The target is a DUF4142 domain-containing protein from Flavobacterium.

Target sequence: MLLGAALITMTLGATSCKDNKETDPTEVAEEQNEAKFEDTNEAKEEDAEYFVFAADLNMKEIELAKLAQQKSTNAEVRAFAEILFNDHTKAMEDLKKNAELKNISLPTALSEDGKEVYDKLSKEKTEDFDKKYVDMMVDGHEEAVKKMEKASEEANDEEIKMWAADMLPTLKTHYNEAVRLQDLIKEMK

Starting nanobody, numbered sequentially along the chain shown: DVQLVESGGGLVQPGGSLRLSCAASGRPLRRYMTGWFRQAPGKEREFVVAIDVFDDTSDAVSLEGRFTISRDNAKNTVYLQINSLRPEDTAVYYCASVRAYLDRRVYEEGDFDYWGQGTLVTVSS

In silico complex, binder last:
Amino acid sequence: MLLGAALITMTLGATSCKDNKETDPTEVAEEQNEAKFEDTNEAKEEDAEYFVFAADLNMKEIELAKLAQQKSTNAEVRAFAEILFNDHTKAMEDLKKNAELKNISLPTALSEDGKEVYDKLSKEKTEDFDKKYVDMMVDGHEEAVKKMEKASEEANDEEIKMWAADMLPTLKTHYNEAVRLQDLIKEMK
Amino acid sequence: DVQLVESGGGLVQPGGSLRLSCAASGRPLRRYMTGWFRQAPGKEREFVVAIDVFDDTSDAVSLEGRFTISRDNAKNTVYLQINSLRPEDTAVYYCASVRAYLDRRVYEEGDFDYWGQGTLVTVSS
Repeated sequence: MLLGAALITMTLGATSCKDNKETDPTEVAEEQNEAKFEDTNEAKEEDAEYFVFAADLNMKEIELAKLAQQKSTNAEVRAFAEILFNDHTKAMEDLKKNAELKNISLPTALSEDGKEVYDKLSKEKTEDFDKKYVDMMVDGHEEAVKKMEKASEEANDEEIKMWAADMLPTLKTHYNEAVRLQDLIKEMK
Repeated sequence: DVQLVESGGGLVQPGGSLRLSCAASGRPLRRYMTGWFRQAPGKEREFVVAIDVFDDTSDAVSLEGRFTISRDNAKNTVYLQINSLRPEDTAVYYCASVRAYLDRRVYEEGDFDYWGQGTLVTVSS
């Protein structure tokens, strides 16, 4: 048992997964919120997760939009990326103001998942870039709408419910435009 | 793009229940708003219920909540559950889809691009 534990310890010594978790900006923000609220306002701790999600989303969308404005060879895709950049920048600014008022910690850098998505897109060949970007925008905005709908219905704080509901029209508009571009790119083949 | 096939229609007794299926092929329904319409003999096709791409549902108020829509993405199928069936529910029921989000409470035929062939529901009197 001790020898088996030593071998397991040597294997566990390559704790790359643990190091990843400990340095992930969303996990850091969640730990900060837990420390602030776990013993005094558990409902606010739960609600803070929606803000952490939205912050990571907005930062990811901003970075992907910048990349698309630089690399896309399709004028409509670049125009969409500019809209996404502007709208998610404004959404991030509004989120920061709301988080400050509620003493909620936000991540200040992309999650590991957000970095991975960015890296994958940055490596796409010119001829595949627009399809990949637009596909990411469809999938990402579907997830964002579903999360904000959940927040608007289930958050404990009424102001957080309203904040989530207020984001929905813009996110749904982004989704529809992403789908339209997805179809446009398919037809250009 | 997407092909829709309805099934599950038939003869049912008043007060009974029935589940209709709309099986899709060609494209995943999770990217489509899907709705049910019905057409009684001699009447125009009317909206029954829809589920959008975000899983939000809408139904015709006159149907008093007796009609429930659901989607099973693994089976690429949308269902219509009809409860407390009445003779006036006798109609051909159609499944329809469109690849978009439409911000409406009540939908019309023109909102949908793809249609199935219909399945007949007869409620005995």

Every structure and every ranking here is computed: a structure prediction model's interface score, not a laboratory assay, decides whether a change counts as better or worse.

Round 1 makes two swaps in the starting design, D55Q in CDR2 and R99S in CDR3. The pair ranks lower than the baseline. In the baseline, the binder's D55 forms a salt bridge with the target's K146, while its R99 packs against V179, hydrogen-bonds to Q182 and forms a salt bridge with D183. The model no longer places the variant with confidence, so its new contacts can't be read. A likely reason is lost charge: Q55 and S99 are both neutral, and neither can form the salt bridge its predecessor made. The starting design remains the baseline.

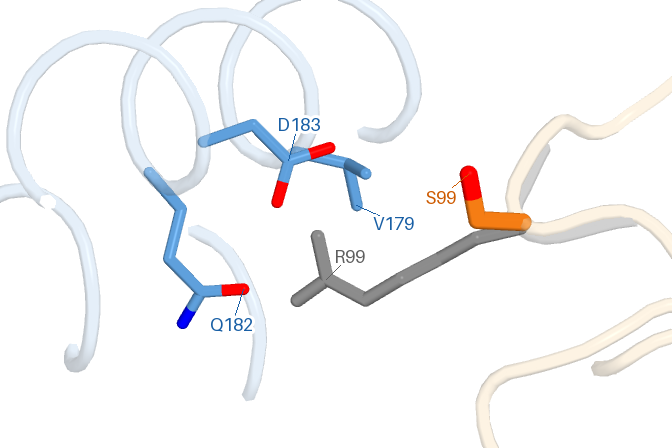
R99S, with the old side chain in gray, the new one in orange and the target's V179, Q182 and D183 in blue, the variant laid onto the earlier design's pose. Throughout, dashed lines are the polar contacts of just the one model drawn; a bond that most other predictions lack is treated as absent in the text.

Round 2 tries F54Y in CDR2 together with R99K in CDR3. Predicted affinity is lower. The binder's F54 sits among the target's E142, V145, K172 and Y175, a pocket of mixed character, and R99 holds V179, Q182 and D183 as before. Again no dependable placement emerges. Both swaps are conservative, since Y54 keeps the aromatic ring and K99 keeps the positive charge. Perhaps the added hydroxyl suits the spot beside V145 poorly, or lysine can't replace all of arginine's contacts; the pair doesn't say which. The baseline is unchanged.

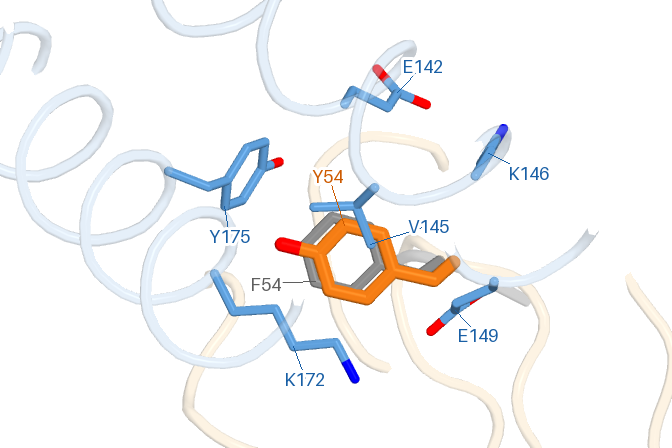
F54Y laid onto the earlier design's pose, with the target's E142, V145, K146, E149, K172 and Y175.

Round 3 combines R27K in CDR1 with Y101F in CDR3. The combination is computed to be unfavorable. The binder's R27 lies near the target's K186, a like charge, and K27 would keep that positive charge. Y101 packs on K172, and its backbone hydrogen-bonds to N176. F101 differs from tyrosine only by the missing hydroxyl, yet the model loses its confident placement. The baseline contacts don't explain why so small a change should cost this much. The starting design stays in place.

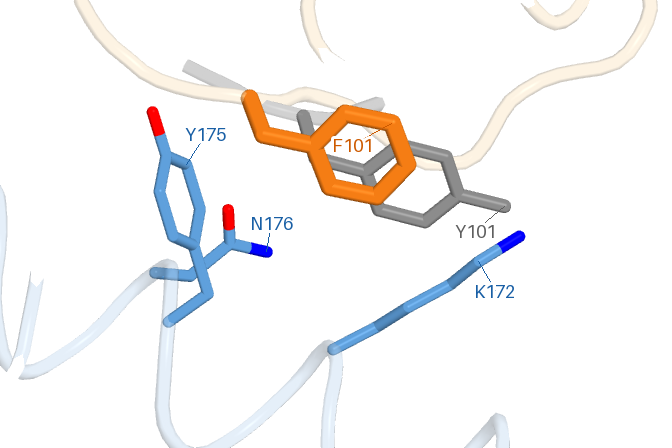
Y101F, with the target's K172, Y175 and N176.

Round 4 brings D56H in CDR2 and R99D in CDR3. This pair is predicted to be damaging. The binder's D56 sits close to two target acids, E149 and E153, so removing its negative charge might be expected to help. At position 99, however, the charge is reversed: D99 would face the target's D183, where R99 had formed a salt bridge. That repulsion is a plausible cause of the loss, though the variant has no reliable pose in which to check it, and H56 was never tested alone. The baseline holds.

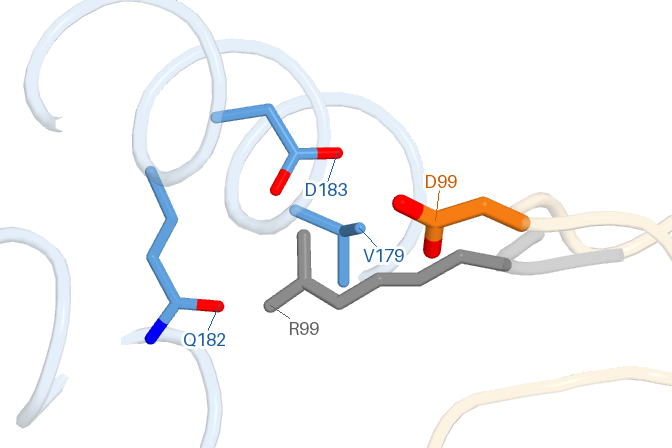
R99D, with the target's V179, Q182 and D183.

Round 5 pairs R30L in CDR1 with D56P in CDR2. The design ranks lower. The binder's R30 forms a salt bridge with the target's E142, and leucine, being uncharged, can't do so. P56 does remove the like charge near E149 and E153, but any relief is not enough to rescue the pair. The model gives no trustworthy placement, so the lost salt bridge is only the likeliest explanation. Nothing is carried forward.

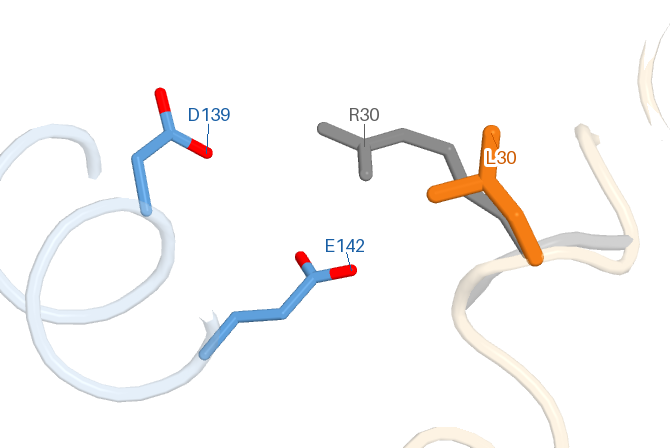
R30L, with the target's D139 and E142.

Round 6 returns to R27K, this time with Y101V. The two swaps are predicted to be tolerated, leaving the ranking about level with the baseline. K27 stays near the target's K186, like charge against like charge. V101 gives up the packing on K172 and rests on Y175 instead, while its backbone keeps the hydrogen bond to N176. Elsewhere, the binder's D103 gains a salt bridge with K172 as D55 loses its own with K146. One ionic contact replacing another may be why the result is even. Since R27K is harmless in this setting, it is less likely to be what sank round 3. With no gain, the starting design remains the baseline.

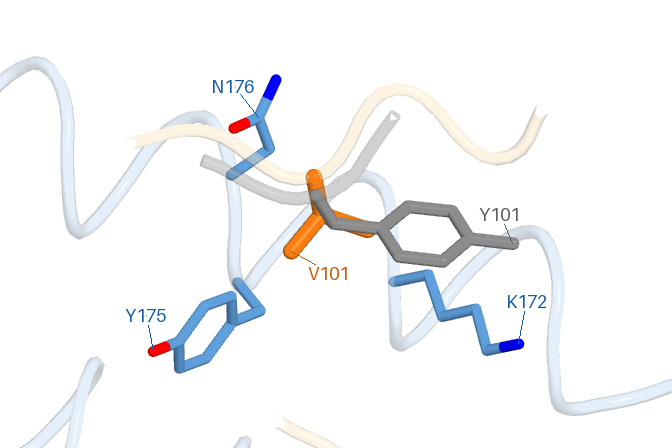
Y101V, with the target's K172, Y175 and N176.

Round 7 joins R31G in CDR1 to F54I in CDR2. Binding is predicted to weaken. The binder's R31 forms salt bridges with the target's D139 and E142, and glycine has no side chain with which to replace them. I54 is still hydrophobic, but it lacks the aromatic ring that F54 sets against E142, V145, K172 and Y175. Either loss could matter, and the model's uncertain placement of the variant doesn't separate them. The baseline is kept.

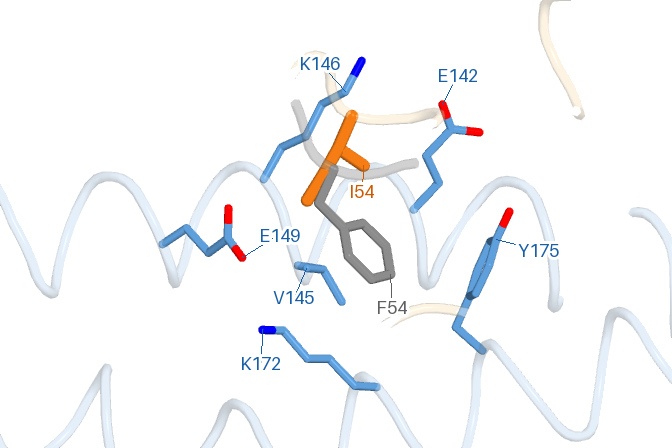
F54I, with the target's E142, V145, K146, E149, K172 and Y175.

Round 8 applies R31E in CDR1 and A100G in CDR3. The design ranks higher and becomes the new baseline. The contacts make this a surprise. E31 has no lasting contact with the target, so the salt bridges to D139 and E142 are gone, and the neighboring R30 also loses its salt bridge with E142. G100 only brushes Y175 and N176, much as A100 brushed N176. The one listed gain is that the binder's R99 now also packs on D183. That seems little to set against three lost salt bridges, so the contacts don't account for the improvement, and neither swap can be credited alone.

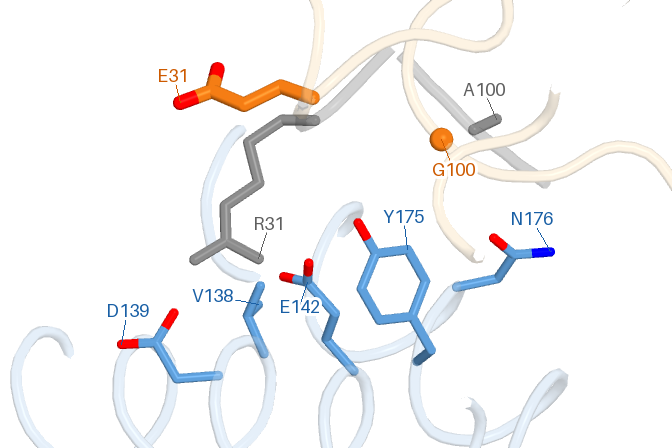
R31E and A100G, with the target's V138, D139, E142, Y175 and N176.

Round 9, built on that new baseline, tests F54I again, now beside Y101P. Predicted affinity is much lower. F54 keeps its place among E142, V145, K172 and Y175, and Y101 now adds a hydrogen bond to K172 to its packing there and its backbone bond to N176. I54 lacks the aromatic ring, and P101 lacks the hydroxyl and the ring, so both swaps remove features that the baseline uses. The variant has no confident placement, and the damage can't be divided between them. The round 8 design stays.

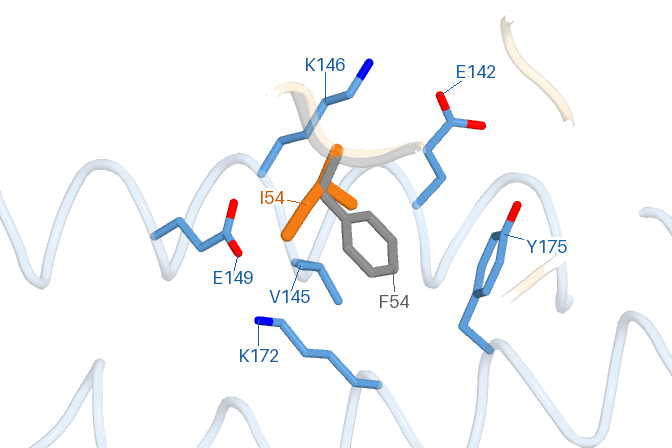
F54I laid onto the earlier design's pose, with the target's E142, V145, K146, E149, K172 and Y175.

Round 10 changes R30K in CDR1 and D56N in CDR2. The pair is predicted to be advantageous, and it is carried forward as the baseline. K30 keeps the positive charge and lightly touches the target's D139, where R30 had no lasting contact. The clearer change is at position 56: D56 sat near the target's E149 with the same charge, whereas N56 is neutral and hydrogen-bonds to E149. Swapping repulsion for a polar contact probably helps, although the two swaps were not tested apart.

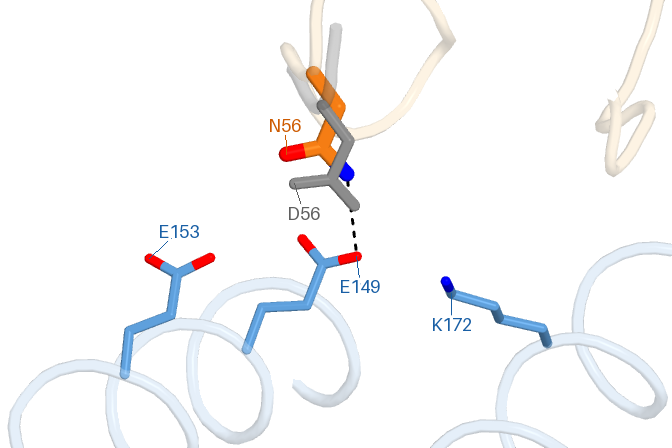
D56N, with the target's E149, E153 and K172.

Round 11 introduces D55Y in CDR2 and G100F in CDR3. This is computed to be strongly unfavorable. The binder's D55 forms a salt bridge with K146 that an uncharged tyrosine can't make. G100 lies lightly against Y175 and N176, and phenylalanine is far bulkier. Lost charge, added bulk or both may be at fault, and the model finds no settled arrangement that would tell. The baseline from round 10 stands.

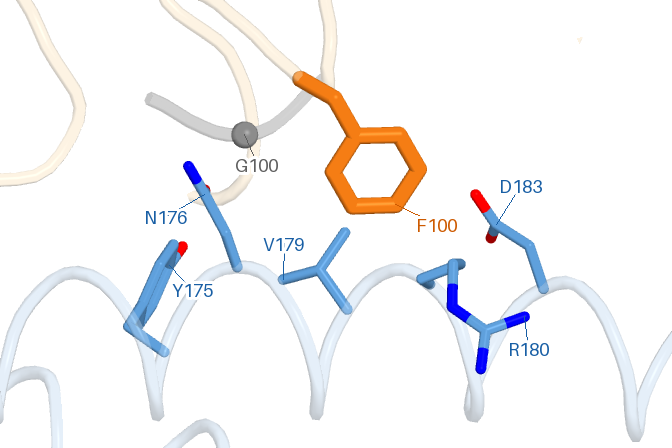
G100F laid onto the earlier design's pose, with the target's Y175, N176, V179, R180 and D183.

Round 12 alters two neighbors in CDR3, G100Y and Y101R. The design ranks far lower. Y100 again puts a large ring where glycine had only grazed the target. R101 replaces a tyrosine that packs on and hydrogen-bonds to K172, and it would bring a positive charge toward that lysine. Crowding and like-charge repulsion are both reasonable suspects, but no dependable pose confirms either. Nothing changes in the baseline.

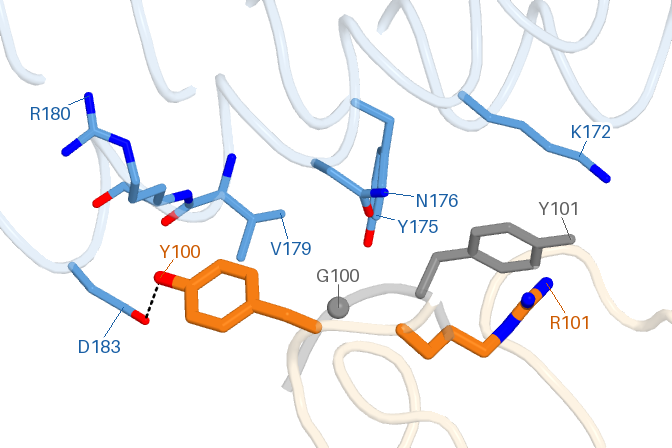
G100Y and Y101R, with the target's K172, Y175, N176, V179, R180 and D183.

Round 13 puts G100R beside Y101V. The result is neutral, with predicted affinity about equal to the baseline's. R100 just reaches N176, so a long side chain is not excluded at this position. V101 packs on K172 and Y175, and its backbone still bonds to N176. As in round 6, the binder's D103 gains a salt bridge with K172 while D55 gives up the one with K146, a trade that may again leave matters even. The round 10 design remains the one to beat.

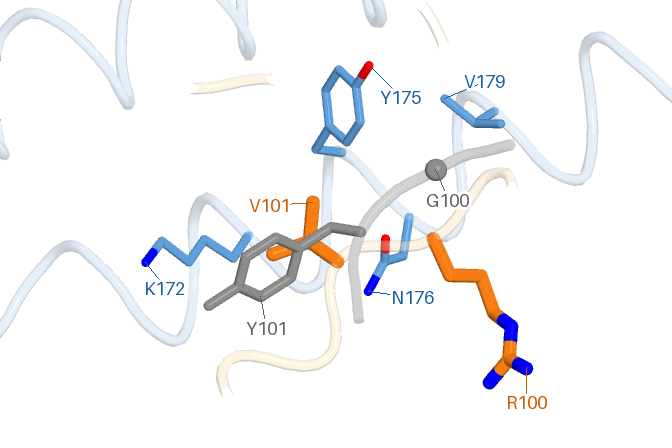
Y101V and G100R, with the target's K172, Y175, N176 and V179.

Round 14 sets D55Y in CDR2 alongside R99N in CDR3. Binding is predicted to weaken greatly. Both positions hold salt bridges in the baseline, D55 with the target's K146 and R99 with D183, and both replacements are neutral. N99 is also shorter than arginine, which has packing on V179 and D183 and a hydrogen bond to Q182 to lose. Removing two charged contacts at once plausibly explains the size of the drop, though the variant's own pose is unreliable. The baseline carries on.

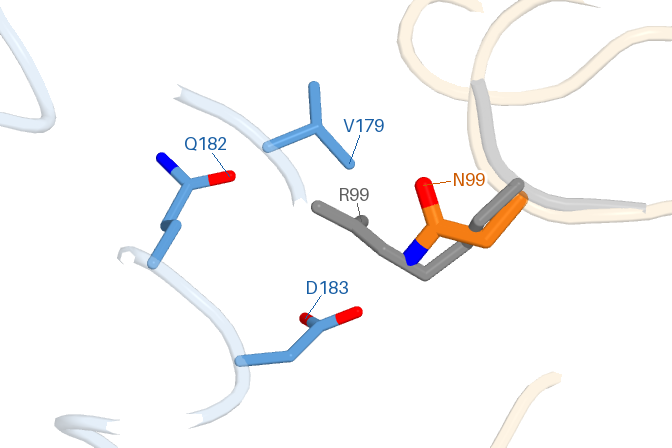
R99N laid onto the earlier design's pose, with the target's V179, Q182 and D183.

Round 15 makes two swaps in CDR1, E31H and M33L. The design ranks higher and takes over as the baseline. E31 had only grazed the target's Y175, whereas H31 packs on V138 and hydrogen-bonds to Y175. Position 33 has no lasting target contact before or after. Nearby, the binder's K30 gains a salt bridge with E142, and Y101 adds packing on Y175. The new contacts of H31 offer the likeliest reason for the gain, but M33L might contribute indirectly.

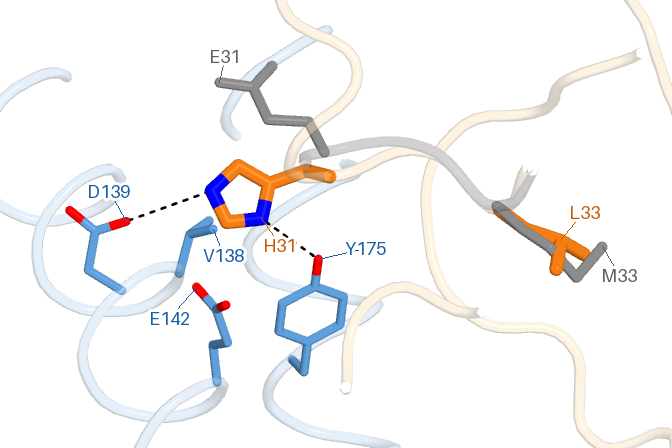
E31H and M33L, with the target's V138, D139, E142 and Y175.

Round 16 combines V53T in CDR2 with Y101V in CDR3. The pair is predicted to be severely damaging. V53 packs on the target's Y175, while the more polar T53 makes only slight contact with E142, K146 and Y175. V101 keeps packing on Y175 and the backbone bond to N176 but loses the tyrosine's contacts with K172. Y101V came through level in two earlier pairs, which points suspicion at V53T, though the baseline has changed since then. The round 15 design is kept.

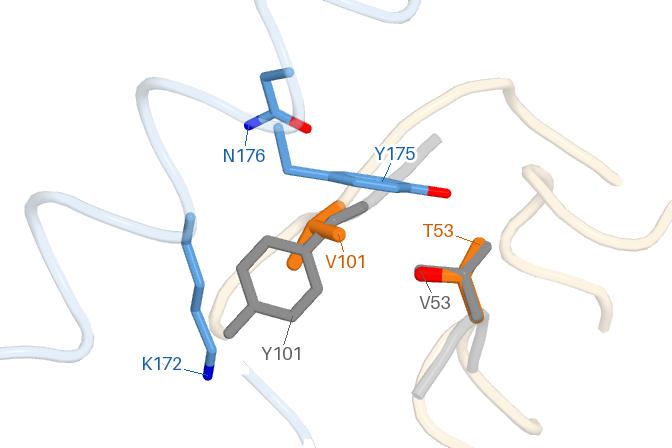
Y101V and V53T, with the target's K172, Y175 and N176.

The best design overall is therefore the one from round 15, which ranks far higher than the start and carries R30K, R31H, M33L, D56N and A100G. Its predicted interface is only moderately confident.

Final nanobody: DVQLVESGGGLVQPGGSLRLSCAASGRPLKHYLTGWFRQAPGKEREFVVAIDVFDNTSDAVSLEGRFTISRDNAKNTVYLQINSLRPEDTAVYYCASVRGYLDRRVYEEGDFDYWGQGTLVTVSS

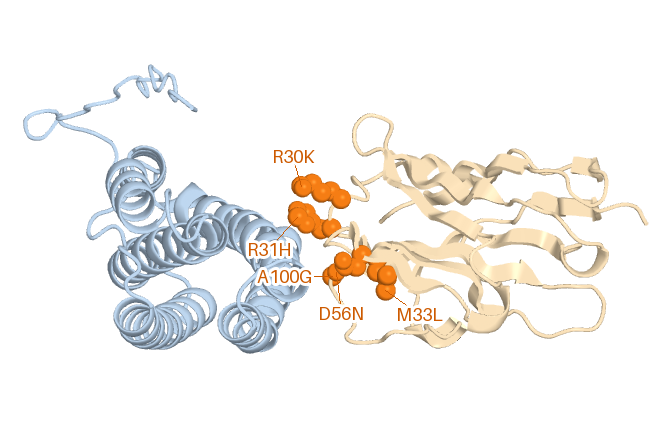
The whole final complex, with the target in pale blue, the binder in pale orange and the side chains that differ from the start as orange spheres.

The predictions favor a binder that matches this helical surface charge for charge and keeps a few hydrophobic side chains against Y175. At position 99, arginine serves V179, Q182 and D183 together; S, K, D and N all appear in losing pairs. At 54, phenylalanine looks best, since both I and Y fall in losing pairs. At 53, a hydrophobic valine seems safer than threonine. Position 55 favors an acid facing K146, as Q and Y do badly in company, yet two level designs lose that salt bridge, so it may be replaceable.

Near the target's acids, avoid adding negative charge: at 56, neutral N suits E149 better than D appears to, while H and P offer no demonstrated benefit. Position 30 favors a positive side chain, K or R, over leucine. Position 31 is harder to read, because E improved on R without clear contacts, but H gives the best result, touching V138 and Y175. Position 100 does well with glycine and tolerates arginine, while large aromatic rings appear only in heavy losses. At 101, tyrosine makes the fullest contacts and valine can sometimes stand in; F, P and R fare poorly in their pairs. Because swaps came in twos, each of these preferences is a lead to test singly, not a settled rule.